# Substitutions in a nanobody designed against MA_4097

The nanobody covered a surface of the Methanosarcinaceae UPF0235 protein MA_4097 formed by two helices and their adjoining loops. Both the structures and the changes in binding came from computational prediction, and none was measured experimentally.

Target sequence: MMTYMSFEEAIKTLDSGIIIEIEVTPGSRSLSVPSGYNEWRKRIAVKLTKNAQKGKANEQLIESLAELFGISSSEILINSGATSSKKSLLIKGISYQQAVSVLGARLKE

Starting nanobody: QVQLQESGGGLVQAGGSLRLSCAASGSLSSKNNMGWYRQAPGKQREFVAISTRVGPVYAGSVKGRFTISRDNAKNTVYLQMNSLEPEDTAVYYCNVNQRGKDYWGQGTQVTVSA

Predicted starting complex, target first:
């Protein structure tokens, strides 16, 4: 089987980290980070239990990614889309290779 | 900054087991992910397993056969490899990511004979 990692189109390399394109579903029954990949929008899908009000979903998103990548939540900034379901996050403190490895394995589960 | 030393490689028959170890020295937080990648001759380095704070993550090809574990007090990660297949033959590299930079050990050779 040819291993195409189309989700990698949602991830761009920086000198000391990545930019990741995410689509959030807030107010879900369970937390799932990642929950899938939206091929049309080229975004990694995420389900959060917090609602979008007053930045609560944003806080949960950042904390969840920090735990997954083994970094401080202070290394994660919303680059764009703070009030939108479609977000771009700047994540310092993780290499492209580790991010792709972790996300890829979780997406195949 | 961080130095990694792998051990435990060797020659084993198909179906056999090996346990790899990797000790980290230098400045490393127990929060930093540690893991294993491998490279067979003429192929790209590929992901095997990583120990994260939210649990282990495995490549599909090794899931159920390999188990990663970590002793944070010793900054040491282990890879228990069971049901080895000839396709597992590779140099196995320990990896840690710290502040966006990957650090690698020198590698340990694992050879699985038919």
């Amino acid at each position: 089987m040819m291993t195409y990692m189309s989700f990698e189109e949602a991830i761009k390399t920086l000198d000391s980290g990545i930019i990741i394109e995410i689509e959030v579903t807030p107010g879900s029954r369970s937390l799932s980070v990642p929950s899938g990949y939206n091929e049309w929008r080229k975004r990694i899908a995420v389900k959060l239990t917090k609602n979008a009000q007053k930045g609560k979903a944003n806080e949960q998103l950042i904390e969840s990614l920090a735990e997954l990548f083994g970094i401080s939540s202070s290394e994660i900034l919303i680059n764009s889309g703070a009030t939108s379901s479609k977000k771009s996050l700047l994540i310092k403190g993780i290499s492209y290779q580790q991010a792709v490895s972790v996300l890829g394995a979780r997406l195949k589960e | 900054q961080v130095q990694l030393q792998e051990s435990g490689g060797g020659l084993v028959q198909a179906g056999g087991s090996l346990r790899l170890s990797c000790a980290a020295s230098g400045s490393l937080s127990s929060k930093n992910n540690m893991g294993w990648y491998r490279q067979a001759p003429g192929k790209q380095r590929e992901f095997v397993a990583i120990s994260t704070r939210v649990g282990p993550v495995y490549a599909g090809s090794v899931k159920g056969r390999f188990t990663i574990s970590r002793d944070n007090a010793k900054n040491t990660v282990y890879l228990q490899m069971n049901s080895l297949e000839p396709e597992d033959t590779a140099v196995y590299y320990c990896n840690v990511n710290q502040r966006g930079k990957d650090y690698w050990g020198q590698g340990t050779q694992v050879t699985v004979s038919a």

Residues are numbered sequentially along each chain, without an antibody numbering scheme. Initially, the binder's CDR1 and CDR2 met the target around Glu67 to Ile71, while CDR3 and the framework covered Ile94 to Ser101.

## Arg99Asn

Arg99Asn in CDR3 left predicted binding about the same and was not kept. The arginine had grazed target Ser16, and the asparagine only brushed Gly93, suggesting that this side chain contributed little.

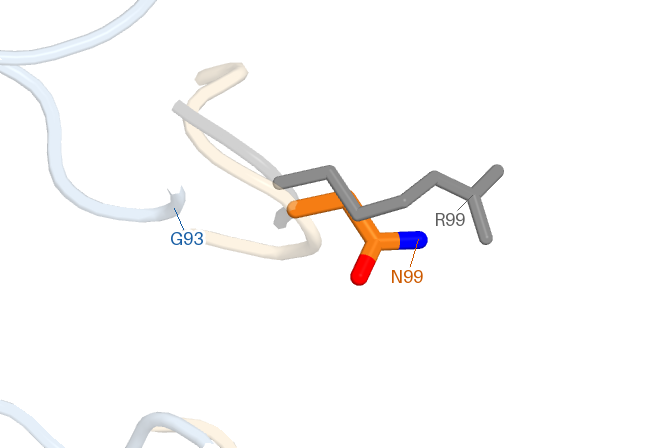
Arg99Asn near target Gly93, with the old side chain in gray, the new one in orange and target residues in blue. In every panel, a dashed line is a polar contact in that particular model; a bond that most other predictions lack is treated as absent in the text.

## Arg53Pro

With Arg53Pro in CDR2, the nanobody was predicted to bind far worse. Arg53 had hydrogen-bonded to the backbone of target Ile71, whereas the variant could not be placed reliably. Proline restricts the backbone and lacks an amide hydrogen, either of which may have hindered this loop.

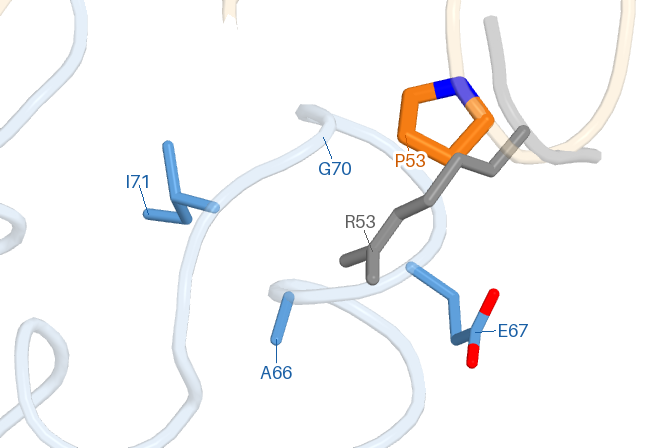
Arg53Pro with target Ala66, Glu67, Gly70 and Ile71.

## Asn33Lys

Asn33Lys in CDR1 came out far behind in the prediction. The asparagine had hydrogen-bonded to the backbone of target Phe69, and no dependable binding arrangement emerged with lysine. A long, charged side chain probably fitted poorly where a short amide had reached the target's main chain.

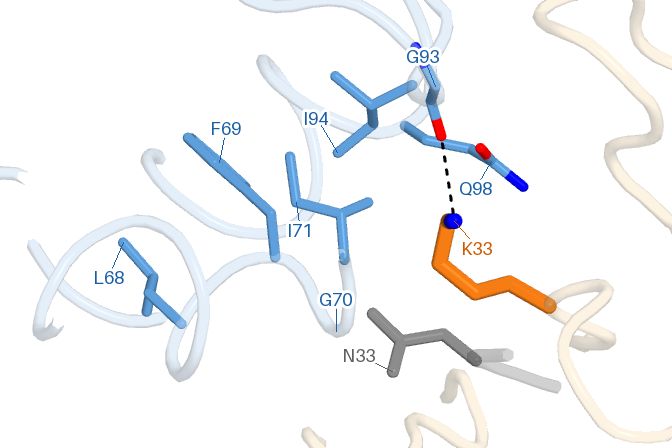
Asn33Lys with target Leu68 to Ile71, Gly93, Ile94 and Gln98.

## Asn33Ser

Predicted binding was also far weaker with Asn33Ser, and the complex was again uncertain. Serine is small and polar, but its hydroxyl may have been too short to reproduce the bond to target Phe69.

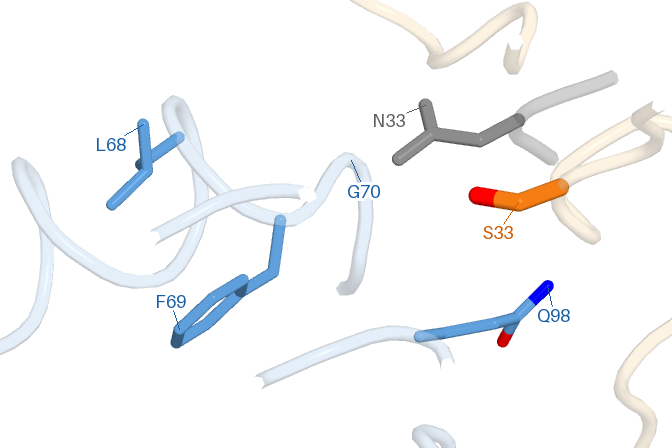
Asn33Ser with target Leu68, Phe69, Gly70 and Gln98.

## Arg99Lys

Arg99Lys made no appreciable difference to predicted binding, so the starting design was retained. Lysine preserved the positive charge and exchanged a glancing contact with target Ser16 for one with Gly93. Charged and neutral side chains thus performed alike at this peripheral position.

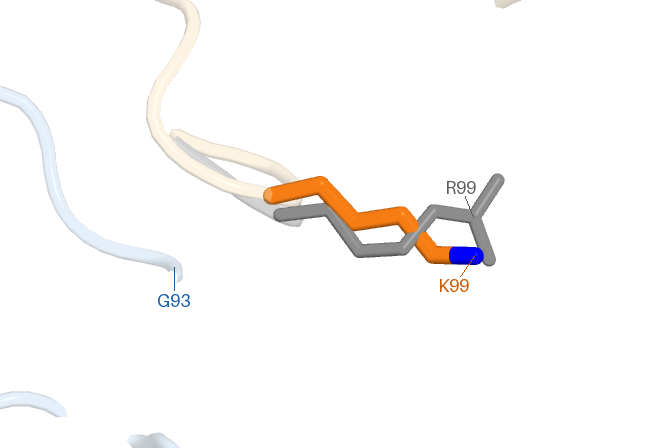
Arg99Lys near target Gly93.

## Asn32Phe

The CDR1 substitution Asn32Phe was predicted to bind worse. Neither side chain touched the target consistently. Binder Asn33 gained a contact with target Gln98, while binder Asn95 lost its hydrogen bond to that residue, so the aromatic ring may have acted indirectly.

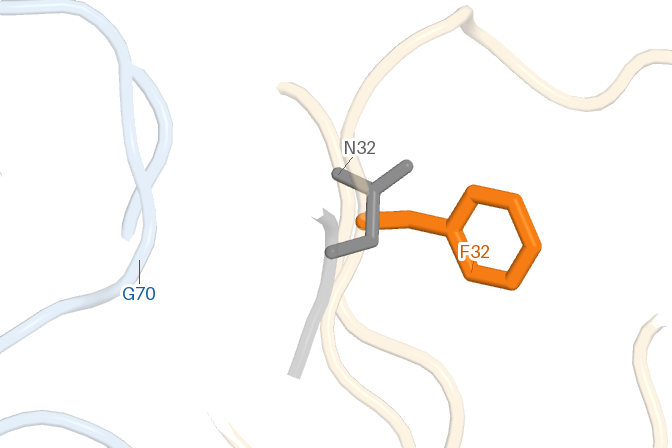
Asn32Phe near target Gly70.

## Asp102Arg

Asp102Arg in CDR3 made predicted binding far weaker. Asp102 had hydrogen-bonded to target Ser95, and the variant had no trustworthy placement. Replacing a compact hydrogen-bond acceptor with a long, positive donor probably removed the match to that serine.

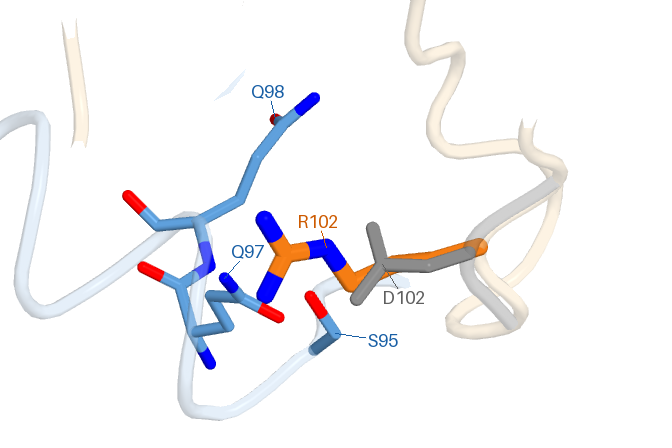
Asp102Arg, laid onto the earlier design's pose, with target Ser95, Gln97 and Gln98.

## Ile50His

Ile50His in CDR2 fell far behind in the prediction. Isoleucine had rested against Gln98 on the target helix, but with histidine the docking was unresolved. A flat, polar ring was probably a poor replacement for a branched hydrocarbon here.

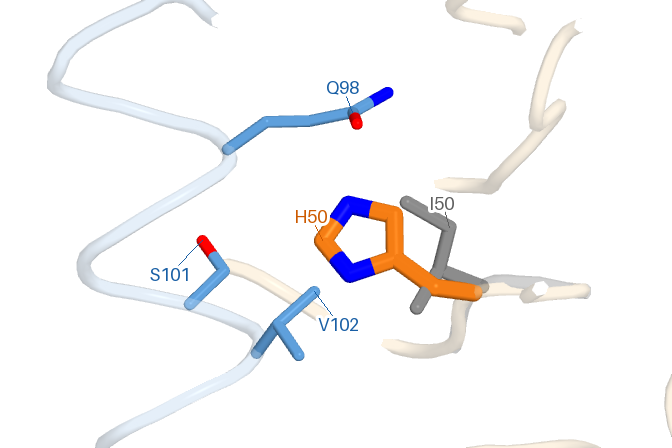
Ile50His, laid onto the earlier design's pose, with target Gln98, Ser101 and Val102.

## Asp102Thr

The Asp102Thr variant was predicted to bind far worse, and its position on the target was uncertain. Threonine can form hydrogen bonds, but lacks the reach and charge of aspartate. Together with the arginine result, this suggested that the site by target Ser95 preferred a carboxylate.

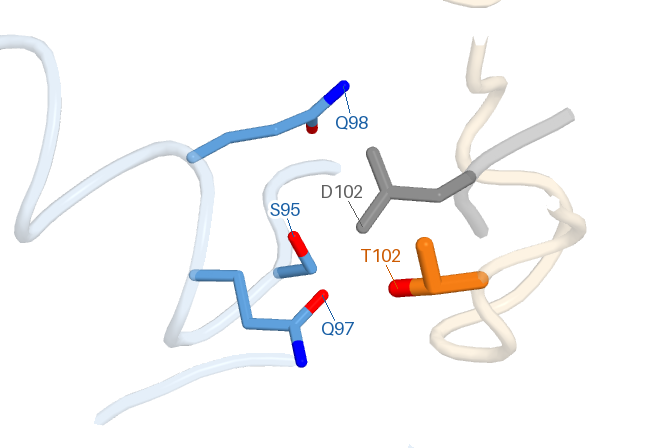
Asp102Thr with target Ser95, Gln97 and Gln98.

## Arg53Gly

Arg53Gly came out ahead in the prediction and became the best design so far. The arginine's bond to target Ile71 gave way to a backbone-to-backbone hydrogen bond with Glu67. Binder Asn33 also gained a bond to the Leu68 backbone, while Phe47 and Val57 reached target Ala105 and Arg106, respectively. Glycine's small size and flexibility may have let CDR2 settle against the helices in a way that proline could not.

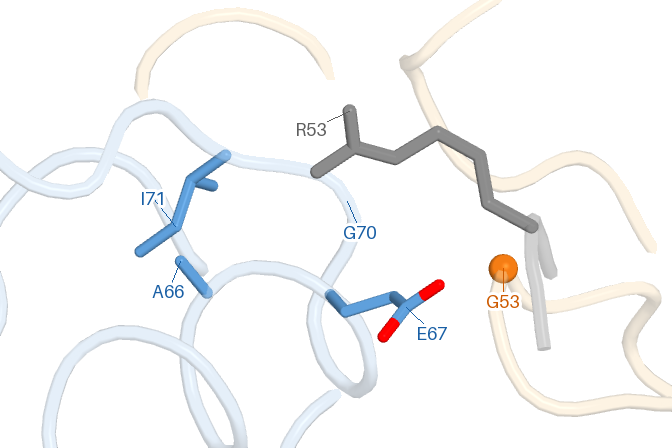
Arg53Gly with target Ala66, Glu67, Gly70 and Ile71.

## Asn32Gln

Adding Asn32Gln to the Gly53 design gave stronger predicted binding, and the substitution was carried forward. Both amides only skimmed target Gly70, so local contacts did not explain the gain. Elsewhere, binder Asp102 acquired a hydrogen bond to target Gln97.

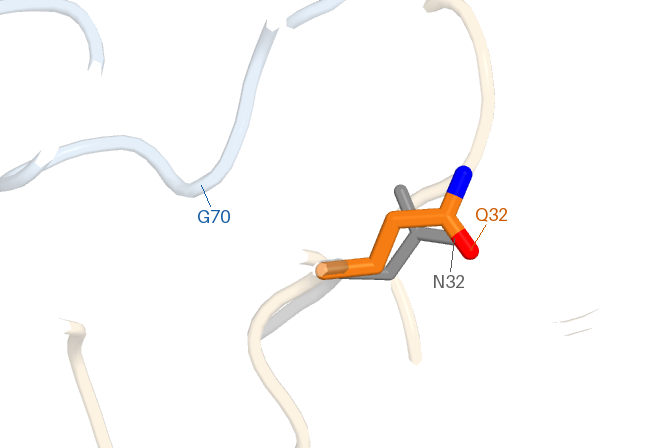
Asn32Gln near target Gly70.

## Gly100Phe

Gly100Phe in CDR3 was predicted to bind far worse than the best design so far, Arg53Gly+Asn32Gln. Gly100 had formed a main-chain hydrogen bond with target Gly93, whereas phenylalanine lay against Ser16, Gly17 and Lys92 without that bond. Binder Asn97 lost its own bond to Gly93, Asp102 its bond to Gln97, and Thr52 its contact with Val102. Accommodating the ring apparently disturbed the wider interface.

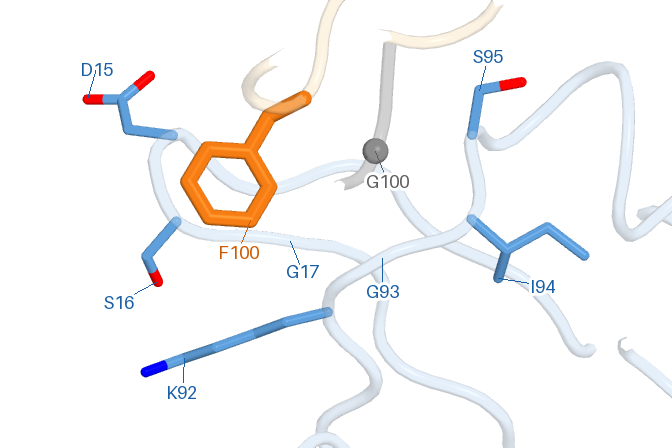
Gly100Phe with target Asp15 to Gly17 and Lys92 to Ser95.

## Asn97Glu

Predicted binding was far weaker after Asn97Glu in CDR3. Asn97 had hydrogen-bonded to the backbones of target Gly93 and Ser95 and nestled against Ile94 and Gln98. The variant yielded no reliable complex, perhaps because glutamate is longer, charged and unable to donate hydrogen bonds as an amide does.

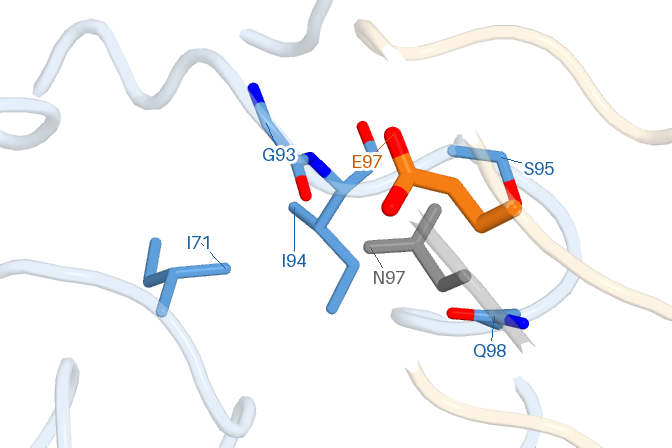
Asn97Glu with target Ile71, Gly93, Ile94, Ser95 and Gln98.

## Asn33Gly

Asn33Gly finished far behind in the prediction. Asn33 by now bonded to the backbones of both target Leu68 and Phe69, and removing its side chain left the binding mode undetermined. The lysine, serine and glycine results all pointed to a need for asparagine's particular length and amide group.

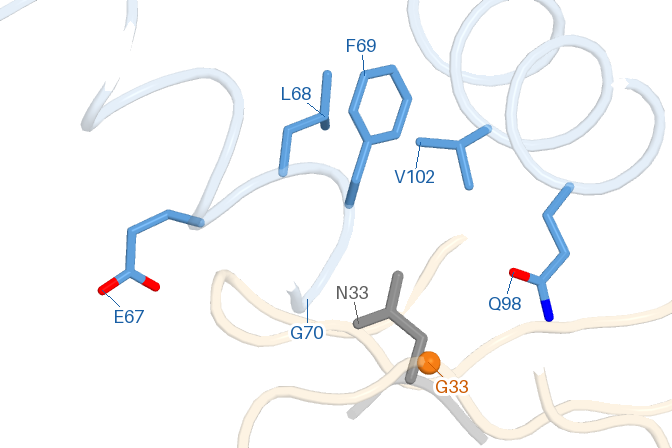
Asn33Gly with target Glu67 to Gly70, Gln98 and Val102.

## Val57Lys

With Val57Lys in CDR2, the design was predicted to bind far worse. Valine had sat against target Ala105 and Arg106, while the lysine variant could not be docked with confidence. Lysine probably spoiled a compact nonpolar contact and brought a positive charge close to the arginine.

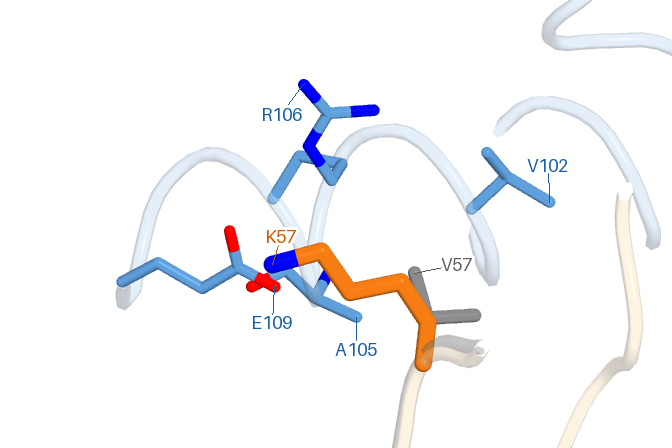
Val57Lys, laid onto the earlier design's pose, with target Val102, Ala105, Arg106 and Glu109.

## Gly100Lys

Gly100Lys led to far weaker predicted binding. Lysine retained the backbone bond to target Gly93 and leaned on Ser16 and Gly93, and binder Asn33 gained a bond to Gln98. However, binder Asn97 lost both bonds to the target backbone, and Thr52 lost contact with Val102. As with phenylalanine, the added side chain seemed to cost more than it contributed.

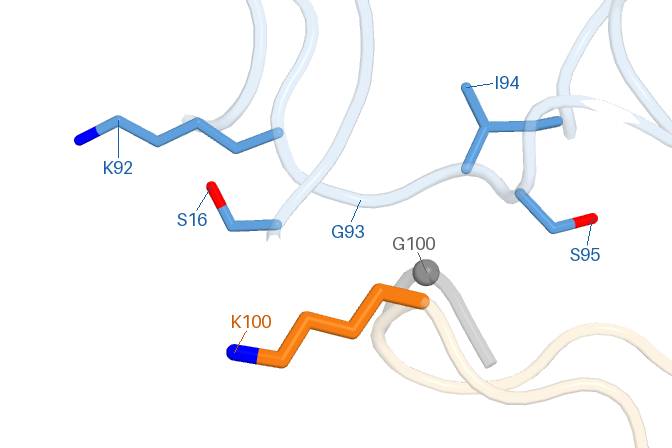
Gly100Lys with target Ser16 and Lys92 to Ser95.

## Val54Leu

Val54Leu in CDR2 was predicted to bind better and became the best design so far. Leucine preserved valine's contacts with target Glu67 and Leu68, and its backbone added a hydrogen bond to Arg106. Binder Thr52 also came to rest against Leu68. The longer hydrophobic side chain may have seated the loop more snugly across the two helices.

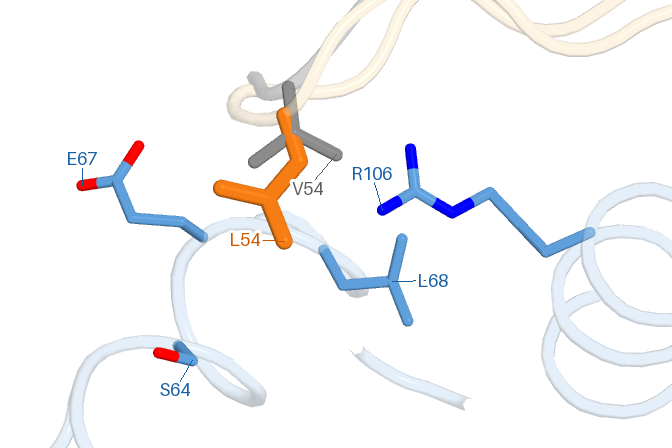
Val54Leu with target Ser64, Glu67, Leu68 and Arg106.

## Gly100Phe with Leu54 present

Repeated on Arg53Gly+Asn32Gln+Val54Leu, Gly100Phe came out behind in the prediction, though by less than before. Phenylalanine kept the backbone bond to target Gly93 this time and added contacts with Ser16, Gly93 and Ile94. These contacts did not account for the decline, but glycine may have better suited the loop's shape.

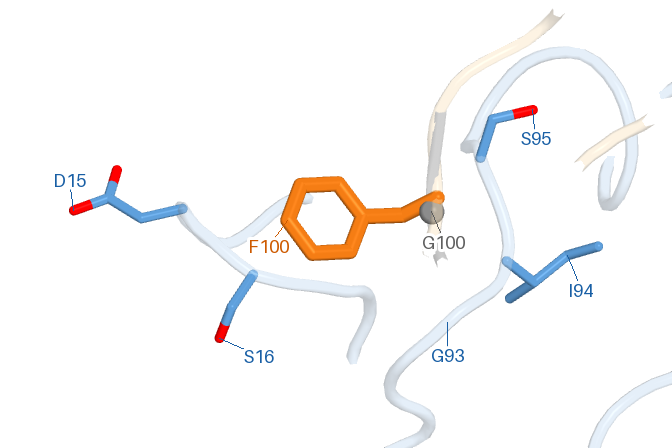
Gly100Phe with target Asp15, Ser16, Gly93, Ile94 and Ser95.

## The resulting design

The best design overall was Arg53Gly+Asn32Gln+Val54Leu. It was predicted to bind far better than the starting nanobody, with a confidently modelled interface.

Final nanobody: QVQLQESGGGLVQAGGSLRLSCAASGSLSSKQNMGWYRQAPGKQREFVAISTGLGPVYAGSVKGRFTISRDNAKNTVYLQMNSLEPEDTAVYYCNVNQRGKDYWGQGTQVTVSA

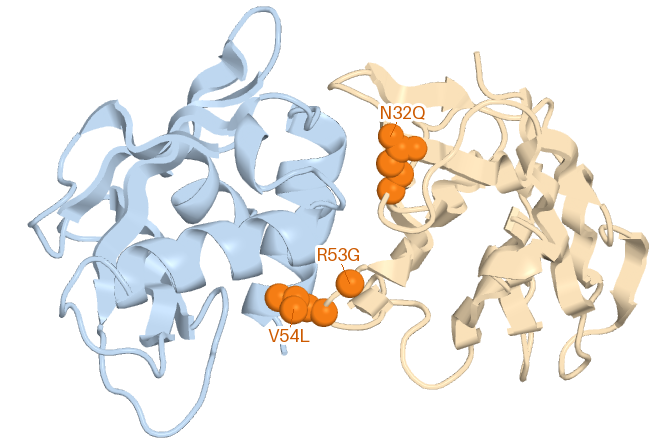
The final complex, with the target in pale blue, the binder in pale orange and the side chains that differ from the start as orange spheres.

## What the predictions favored on this target

The predictions favored short polar side chains matched to the target's hydrogen-bonding groups. Binder Asn33 engaged the Leu68 and Phe69 backbones, Asn97 the Gly93 and Ser95 backbones, and Asp102 target Ser95 and Gln97. Every replacement tried at these positions greatly weakened predicted binding.

Against the helices, aliphatic side chains were preferred: binder Ile50 on target Gln98 and Val102, Leu54 on Glu67 and Leu68, and Val57 on Val102, Ala105 and Arg106. Glycine was favored at binder positions 53 and 100, where the two main chains bonded directly. Position 32 did best with glutamine, for unclear reasons, while position 99 tolerated both alternatives.

Other contacts went untested. Binder Lys31 formed a salt bridge with target Glu67, Asn95 bonded to Gln98, Thr52 touched Leu68 and Val102, and framework Tyr37, Phe47 and Trp104 covered Gln97, Ser101 and Ala105.

The predictions argued against changing binder Asn33, Asn97 or Asp102, and against histidine at 50, lysine at 57, proline at 53, phenylalanine at 32 and bulky side chains at 100.